Substitutions in an antibody Fv against ribosome-binding factor A

The target is ribosome-binding factor A from candidate phyla bacteria, a protein that helps the small ribosomal subunit mature. Its site is mostly helical, with a strand at one edge.

Target sequence: MQGKRLERVNQLIKEEISMLLQRELKDPRLGFVTVTEVDVTTDLKHAKVYVSVLGSEEQWASSFQALQSARGFVSNWLRRHLDLRATPEIAFRPDRSMEHAAHIQSLLAELRGKPDGERAEP

Starting Fv: VH: QVQLVQSGAEVKKPGASVKVSCKGSGYNFTSSFIHWVRQAPGQRLEWIGEIIVRKRKARYNQKFKGRVTLTVDISASTAYMELSSLRSEDTAVYYCARGHFEGASLDIWGQGTLVTVSS VL: DVVMTQSPLSLPVTPGEPASISCRSSQSVLDSDGNNFLNWYLQKPGQSPQLLIYGASNRASGVPDRFSGSGSGTDFTLKISRVEAEDVGVYYCMQSLQYPITFGQGTKVEIK

This is the structural model for those sequences.
Amino acid sequence: MQGKRLERVNQLIKEEISMLLQRELKDPRLGFVTVTEVDVTTDLKHAKVYVSVLGSEEQWASSFQALQSARGFVSNWLRRHLDLRATPEIAFRPDRSMEHAAHIQSLLAELRGKPDGERAEP
Amino acid sequence: QVQLVQSGAEVKKPGASVKVSCKGSGYNFTSSFIHWVRQAPGQRLEWIGEIIVRKRKARYNQKFKGRVTLTVDISASTAYMELSSLRSEDTAVYYCARGHFEGASLDIWGQGTLVTVSS
Amino acid sequence: DVVMTQSPLSLPVTPGEPASISCRSSQSVLDSDGNNFLNWYLQKPGQSPQLLIYGASNRASGVPDRFSGSGSGTDFTLKISRVEAEDVGVYYCMQSLQYPITFGQGTKVEIK
Repeated sequence: MQGKRLERVNQLIKEEISMLLQRELKDPRLGFVTVTEVDVTTDLKHAKVYVSVLGSEEQWASSFQALQSARGFVSNWLRRHLDLRATPEIAFRPDRSMEHAAHIQSLLAELRGKPDGERAEP
Repeated sequence: QVQLVQSGAEVKKPGASVKVSCKGSGYNFTSSFIHWVRQAPGQRLEWIGEIIVRKRKARYNQKFKGRVTLTVDISASTAYMELSSLRSEDTAVYYCARGHFEGASLDIWGQGTLVTVSS
Repeated sequence: DVVMTQSPLSLPVTPGEPASISCRSSQSVLDSDGNNFLNWYLQKPGQSPQLLIYGASNRASGVPDRFSGSGSGTDFTLKISRVEAEDVGVYYCMQSLQYPITFGQGTKVEIK
């Protein structure tokens, strides 16, 4: 019961923040970003929002500067427009798991003597 | 090109109602919310209310509560403002505007709809 | 309601000169995260308003860098470093932290 409620809150926040970052945020420092996971605390006071960036380490840094600058506006949006009894304070966190997965696949390809398959982008 | 296109000017008598439409294009209408703002001659801009499109949930300036109704038709990408029991002081240009989360600002405005209330 | 007060209400300018518009709110528009919910609009003659500045100091897309905003809490300023003929119109500040959303009286900028 509690796990289903937290899962629904996580999904709601993920959907709202994904829309804001991908469609509405016009900060030029923001690169190609994906919200990968939201982890809200059981008391609903805090949420970690995990974000992956497609690009260089410089694009990661500039994207997270944009995210930090927008954090208060995102929090305000959520407070005003979600039907939640309490709206968590958000914090953006890097998600490097996609880079780790691509690295593991590259190592496996080397062990088999084949180059990794063509990927247009990680 | 994101735009909001409003219905044409209206002339009404006191006591009547008016319904102004606001059609959005060039963006995901369902994921946005629409504000309504009016400007009477020689007066400042005045916020009427807002509607969260996907929830069809409106919030009103208390000055207008009871006389104004905000609605949406998602399949037509159109928001509506209906103002009832019109008085001469309701003569104004009525704007719709798209809300944006940065600054909680109004980033795209319709062209405005003149509503004239006279006997 | 949060009352927004602009000064001056009329501002005749000479092209090429700077201009400055003040906006004061009756209550703070700074939220607990340190963001100011104060926005500036320009309504050119015969046009609808257009967003210039959001969050006190951020220029909207396509707005020339001669426009700048500053201030925090209750006192805000819009500056035009070198006024051009196309800058004429009425400038409005707006607060959006508290409902109802409220606007200043407007400042009419015109070429003298």

None of these binders has been made or tested, so all structures and effects on binding are predictions. HC and LC mark the antibody's heavy and light chains, each numbered sequentially, and unprefixed residues belong to the target. Each round alters the parent sequence, meaning the best design so far.

Round 1 tries LC N35F in CDR-L1, where the asparagine rests against F73. The variant underperforms in silico and is set aside. It has no reliable binding pose, so contacts cannot explain why an aromatic side chain fares poorly beside F73.

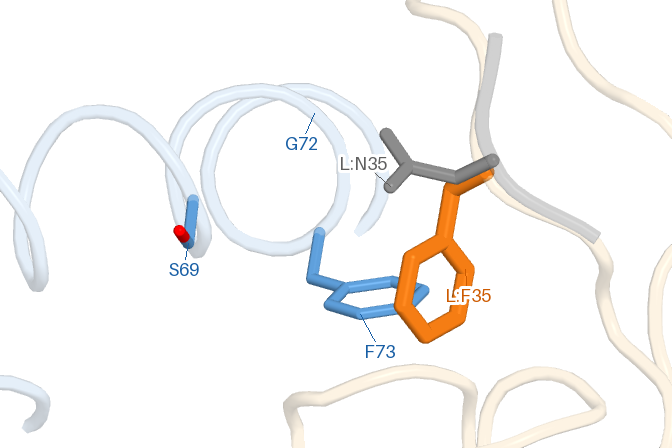
LC N35F is overlaid on the parent pose near S69, G72 and F73, with the old side chain gray, the new one orange and target residues blue. Dashes in these pictures mark polar contacts in a single prediction; the text goes by what most predictions agree on, which may be fewer bonds.

Round 2 makes LC D33Y. The aspartate forms a salt bridge with R71 and touches G72, while lying near the like-charged E89. The substitution is expected to enhance affinity and enters the parent sequence. Tyrosine lies across R71, G72, S75 and E89 and hydrogen-bonds to the I90 backbone, while LC N35 gains hydrogen bonds to the S69 and G72 backbone. Broader packing and relief of repulsion probably outweigh the lost salt bridge.

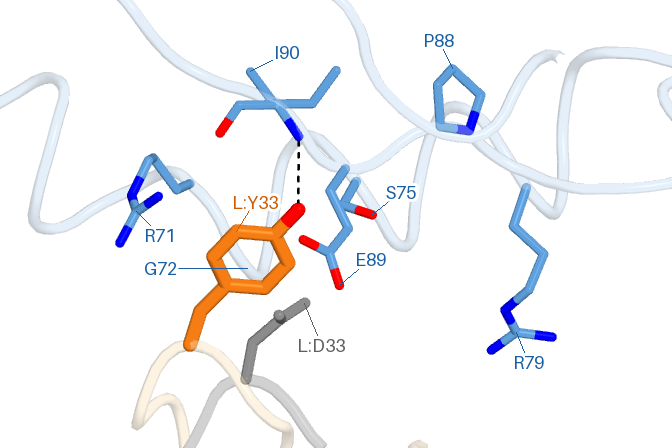
LC D33Y is shown with R71, G72, S75, E89 and I90.

Round 3 combines HC S31T + LC N35D. The serine touches M19, and the asparagine bonds to the S69 and G72 backbone while lying against G72 and F73. The pair underperforms badly in silico and is dropped. No dependable pose emerges. Aspartate cannot donate hydrogen bonds to backbone carbonyls as asparagine can, which may matter, though the threonine could also contribute.

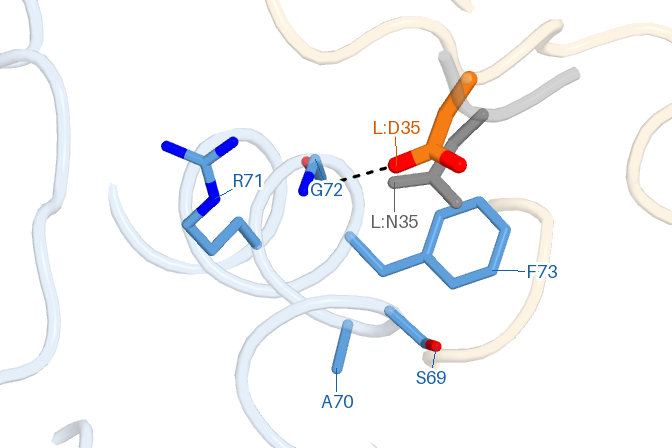
LC N35D is shown beside the target stretch from S69 to F73.

In round 4, HC G103Y replaces a CDR-H3 glycine that grazes F73. This is expected to reduce affinity, so glycine stays. The tyrosine does pack against F73, and HC K55 and HC R59 gain salt bridges to E16 and D83, respectively. However, HC S31 loses M19, HC F33 loses H81, and HC H100 loses its bond to the E24 backbone. The added bulk seems to displace neighbouring contacts.

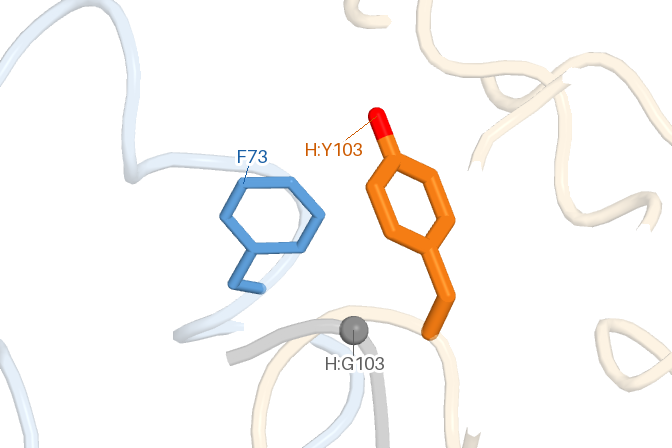
HC G103Y is shown next to F73.

Round 5 tests HC R59Y + HC F101M. The arginine only brushes R80, whereas the phenylalanine sits among L20, E24, L25, F73, V74 and W77. Affinity is expected to fall sharply, and neither substitution is kept. With no trustworthy pose, the cause cannot be assigned to either position.

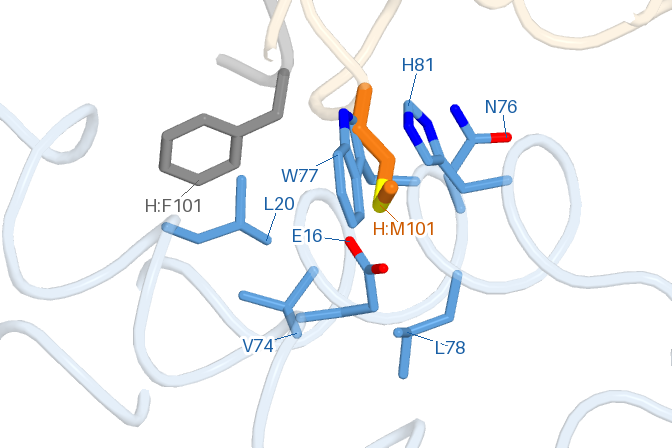
HC F101M is overlaid on the parent pose near L20, V74 and W77.

Round 6 pairs HC S31Y + HC K55A. The serine contacts M19, and the lysine lightly touches H81, L82 and D83. In silico the variant falls far short of the parent sequence, which stands. Its placement is uncertain, leaving the loss unexplained.

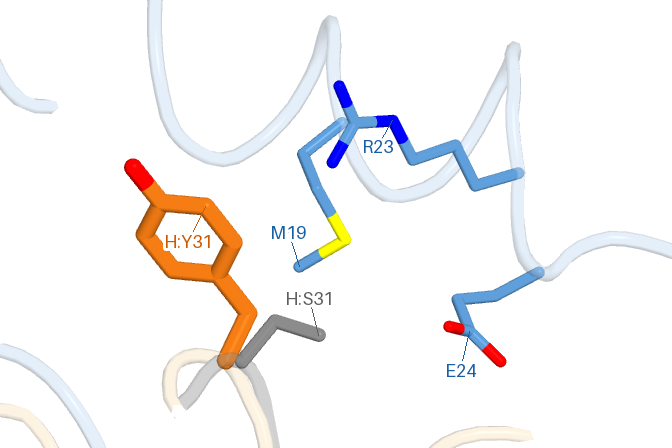
HC S31Y is overlaid on the parent pose beside M19, R23 and E24.

Round 7 introduces HC I52P + LC Y33L. The CDR-H2 isoleucine leans on H81, while the tyrosine covers R71, G72, S75 and E89 and bonds to I90. This variant outperforms the parent sequence in silico and replaces it. Proline only skims R80 and H81, and leucine retains R71, G72 and E89. Elsewhere, HC R59 gains a salt bridge with D83 and LC N35 a hydrogen bond to the F73 backbone. Since both altered positions lose contact, the benefit may come from how their neighbours settle.

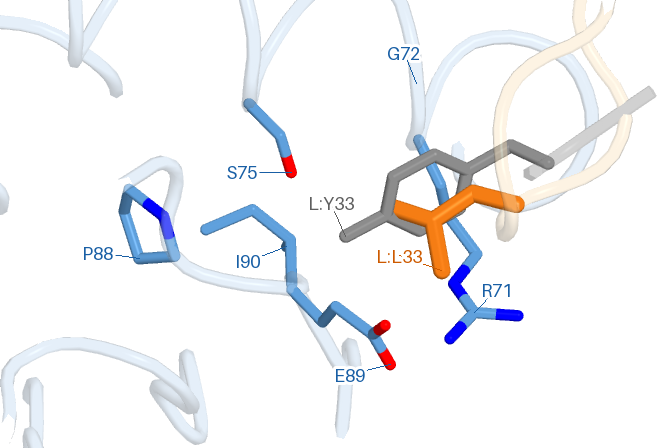
LC Y33L is shown with R71, G72, S75, E89 and I90.

Round 8 makes HC R59S + LC L97V + LC Y99F. The arginine bonds to the R80 backbone and pairs with D83, the leucine grazes N76, and the tyrosine hydrogen-bonds to R80. The set is expected to reduce affinity greatly and is discarded. No pose is reliable, but removing two hydrogen-bond partners of R80 is a plausible cause.

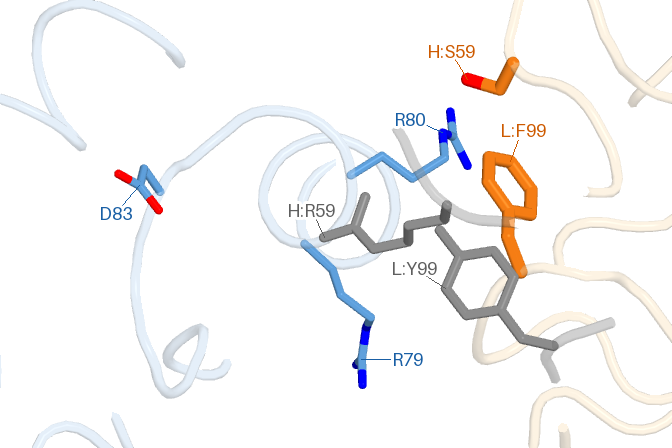
LC Y99F and HC R59S are shown with R79, R80 and D83.

Round 9 tries HC F33E + HC E102L + LC L33Y. The CDR-H1 phenylalanine lies against W77, R80 and H81. The glutamate makes glancing contact with E24, L25, K26 and F73, and the LC leucine touches R71, G72 and E89. Together the substitutions are expected to enhance affinity, and all are carried forward.

HC E33 still packs against W77 and H81, adding a salt bridge to R80 and a hydrogen bond to H81. HC L102 makes little contact, and LC Y33 recovers S75 and the I90 bond. Meanwhile HC R54 loses a hydrogen bond to H81, and HC K57 and HC R59 lose their D83 salt bridges. Placing an acid by R80 and removing one near E24 may both help, but no single substitution can be credited.

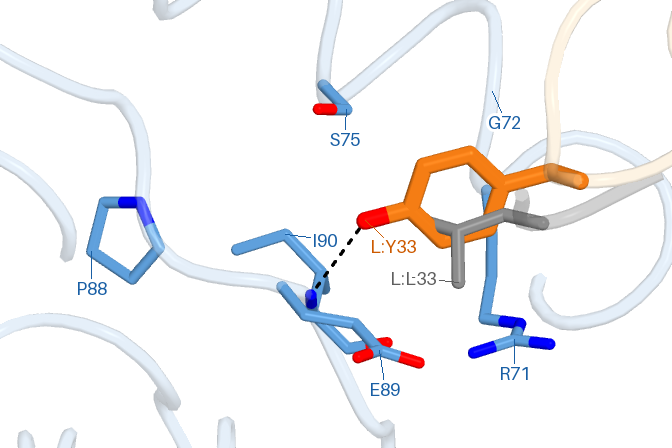
LC L33Y is shown among R71, G72, S75, E89 and I90.

Round 10 combines HC S31K + LC D31K + LC F37S. The serine meets M19, the aspartate brushes G72, and the phenylalanine rests on F73 and N76. The variant underperforms by a wide margin in silico and is not kept. It lacks a credible pose; losing the ring and adding positive charge near an arginine-rich surface are both possible reasons.

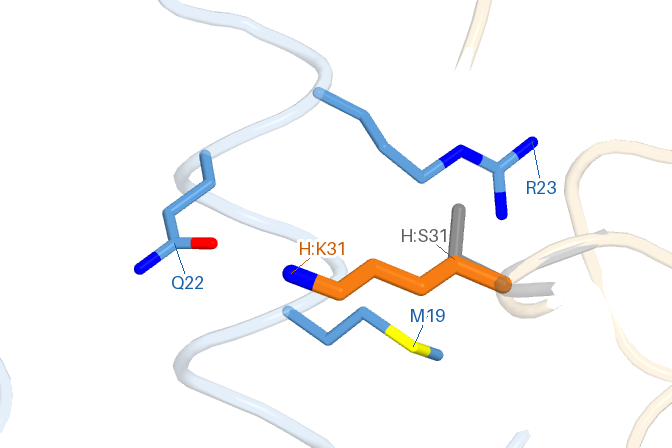
HC S31K is overlaid on the parent pose near M19, Q22 and R23.

In round 11, LC F37E alone replaces that ring on F73 and N76. A large reduction in affinity is expected, so phenylalanine remains. Although the pose is unresolved, the result suggests that a carboxylate is a poor replacement for aromatic packing here.

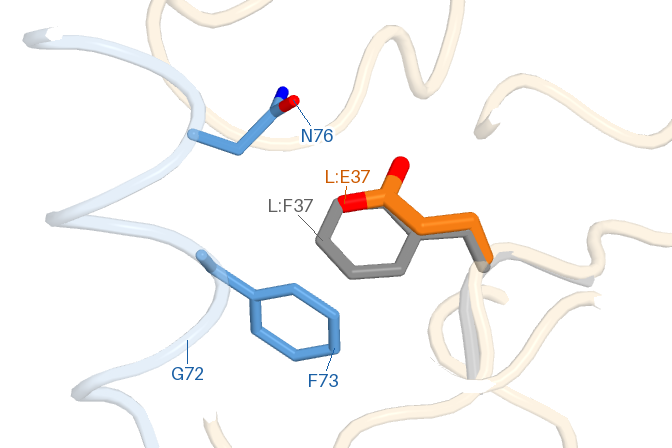
LC F37E is overlaid on the parent pose with G72, F73 and N76.

Round 12 tests HC E50M + HC F101V. The glutamate forms a salt bridge with R80, and the phenylalanine contacts L20, E24, F73, V74 and W77. Predicted affinity is about unchanged, and the parent sequence stands. Methionine scarcely reaches R80, valine keeps all those partners except E24, and HC L102 now touches L25. A smaller hydrophobic residue apparently can serve this patch, at least in this combination.

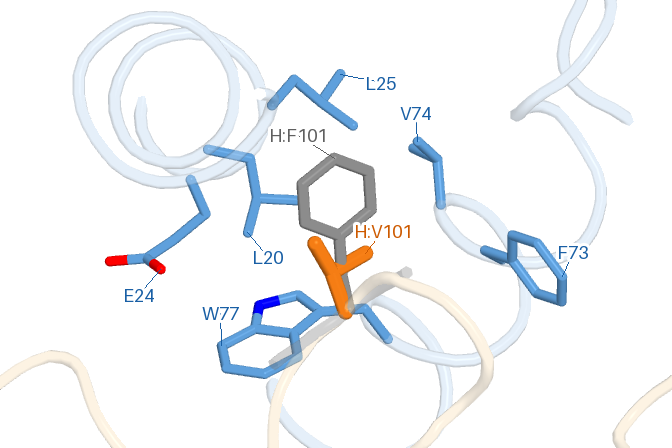
HC F101V is shown with L20, E24, L25, F73, V74 and W77.

Round 13 changes only the glutamate of that salt bridge, with HC E50Y. The variant roughly matches the parent sequence in silico and is not adopted. Tyrosine packs against R80 instead. The bridge may be dispensable because HC E33 also pairs with R80.

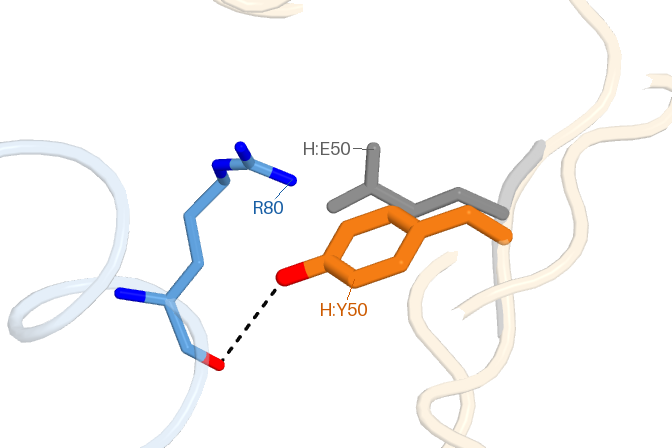
HC E50Y is shown beside R80.

Round 14 makes HC R54G + LC D31E + LC F37Y. The arginine pairs with E16 and touches M19, the aspartate grazes G72, and the phenylalanine lies on F73 and N76. These changes are expected to reduce affinity steeply and are dropped. No convincing pose results, so the removed salt bridge is only one candidate cause.

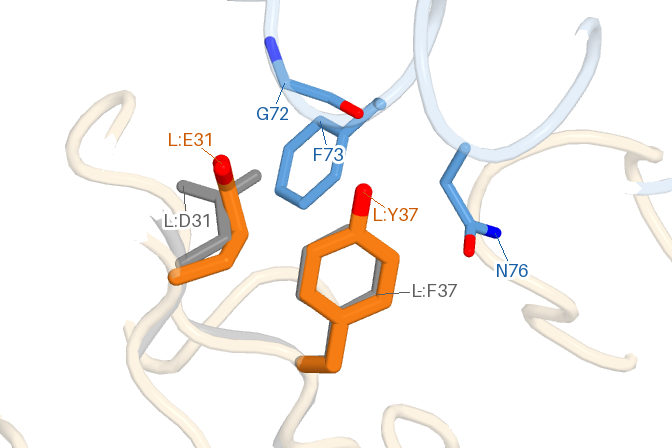
LC F37Y and LC D31E are overlaid on the parent pose near G72, F73 and N76.

In round 15, HC H100G removes a side chain that hydrogen-bonds to E24. The variant strongly underperforms in silico, and histidine stays. The glycine backbone bonds to R80, HC E33 packs against R80, HC K57 pairs with D83, and HC L102 meets F73. Yet HC S31 loses M19, HC E33 loses W77, and HC E50 loses its salt bridge. Histidine probably anchors CDR-H3, whereas flexible glycine lets the interface rearrange.

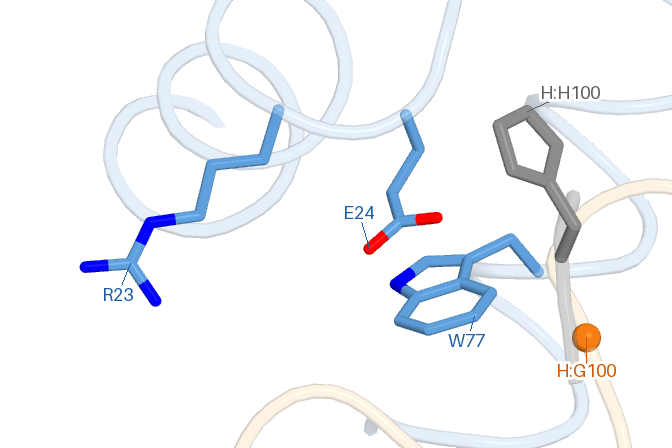
HC H100G is shown with R23, E24 and W77.

Round 16 introduces HC L102Y + HC G103M + LC N36E. All three original residues lightly touch F73, and the leucine also brushes E24 and A70. Much lower affinity is expected, so the parent sequence is retained. Crowding around F73 is conceivable, but there is no reliable pose to confirm it.

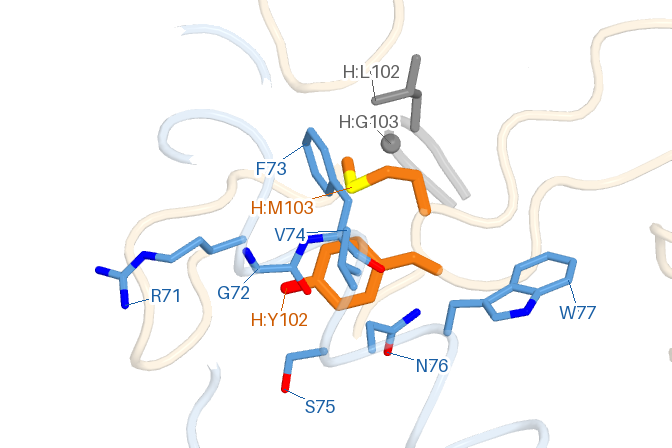
HC L102Y and HC G103M are overlaid on the parent pose along R71 to W77.

Round 17 tries LC N35G + LC F37W + LC Y99R. The asparagine bonds to the backbone of S69, G72 and F73, the phenylalanine contacts F73 and N76, and the tyrosine packs against and bonds to R80. The variant underperforms in silico and is set aside. Tryptophan keeps both contacts, but glycine loses the backbone bonds and arginine puts a like charge beside R80. HC K55 gains a bond to the L82 backbone and HC L102 gains F73, while HC F101 loses F73 and LC Y33 loses S75 and I90. Lost hydrogen bonds and repulsion are the likely costs.

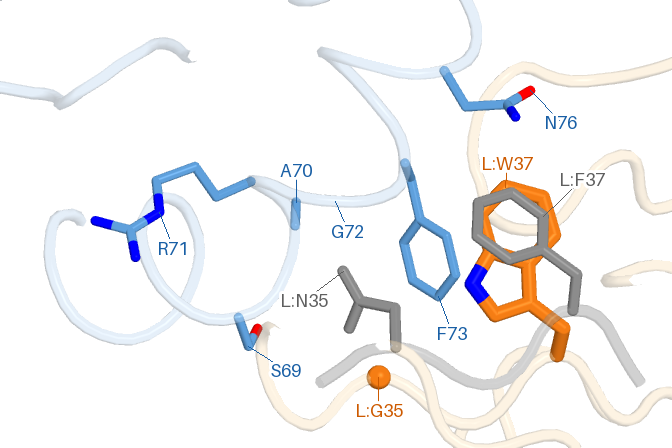
LC N35G and LC F37W are shown with S69, G72, F73 and N76.

The best design is the round 9 variant, which differs from the start by HC F33E + HC I52P + HC E102L + LC D33Y. It far outperforms the start in silico, and its interface is predicted with confidence.

Its sequence is: VH: QVQLVQSGAEVKKPGASVKVSCKGSGYNFTSSEIHWVRQAPGQRLEWIGEIPVRKRKARYNQKFKGRVTLTVDISASTAYMELSSLRSEDTAVYYCARGHFLGASLDIWGQGTLVTVSS VL: DVVMTQSPLSLPVTPGEPASISCRSSQSVLDSYGNNFLNWYLQKPGQSPQLLIYGASNRASGVPDRFSGSGSGTDFTLKISRVEAEDVGVYYCMQSLQYPITFGQGTKVEIK

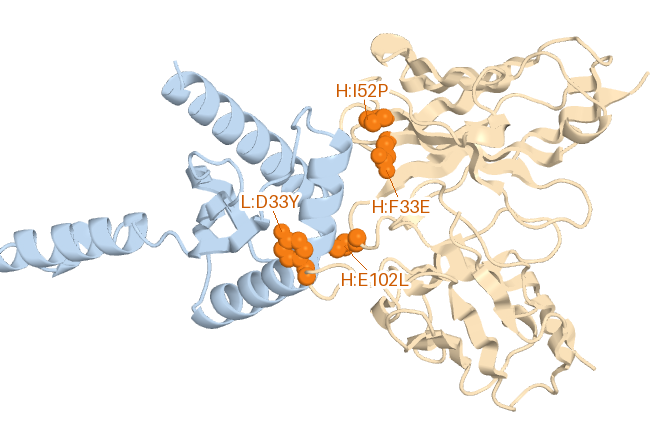
The whole complex is shown with the target pale blue, the Fv pale orange and side chains that differ from the start as orange spheres.

Against this target, the predictions favor a hydrophobic residue at HC 101 on the patch formed by L20, F73, V74 and W77, flanked by LC F37 on F73 and N76. They favor an uncharged packing residue at LC 33, either tyrosine or leucine, and asparagine at LC 35 to bond to the target backbone. Around R80 and H81, the preferred set is HC E33, HC R59 and LC Y99, although the evidence for each comes from combined substitutions, and HC 50 tolerates the loss of its charge. On the other helix, HC H100 holds E24 and HC R54 pairs with E16.

The predictions disfavor an acid at LC 37, phenylalanine at LC 35, glycine at HC 100 and bulk at HC 103. Replacing HC S31 or adding positive charge at LC 99 also looks risky, though neither is tried alone.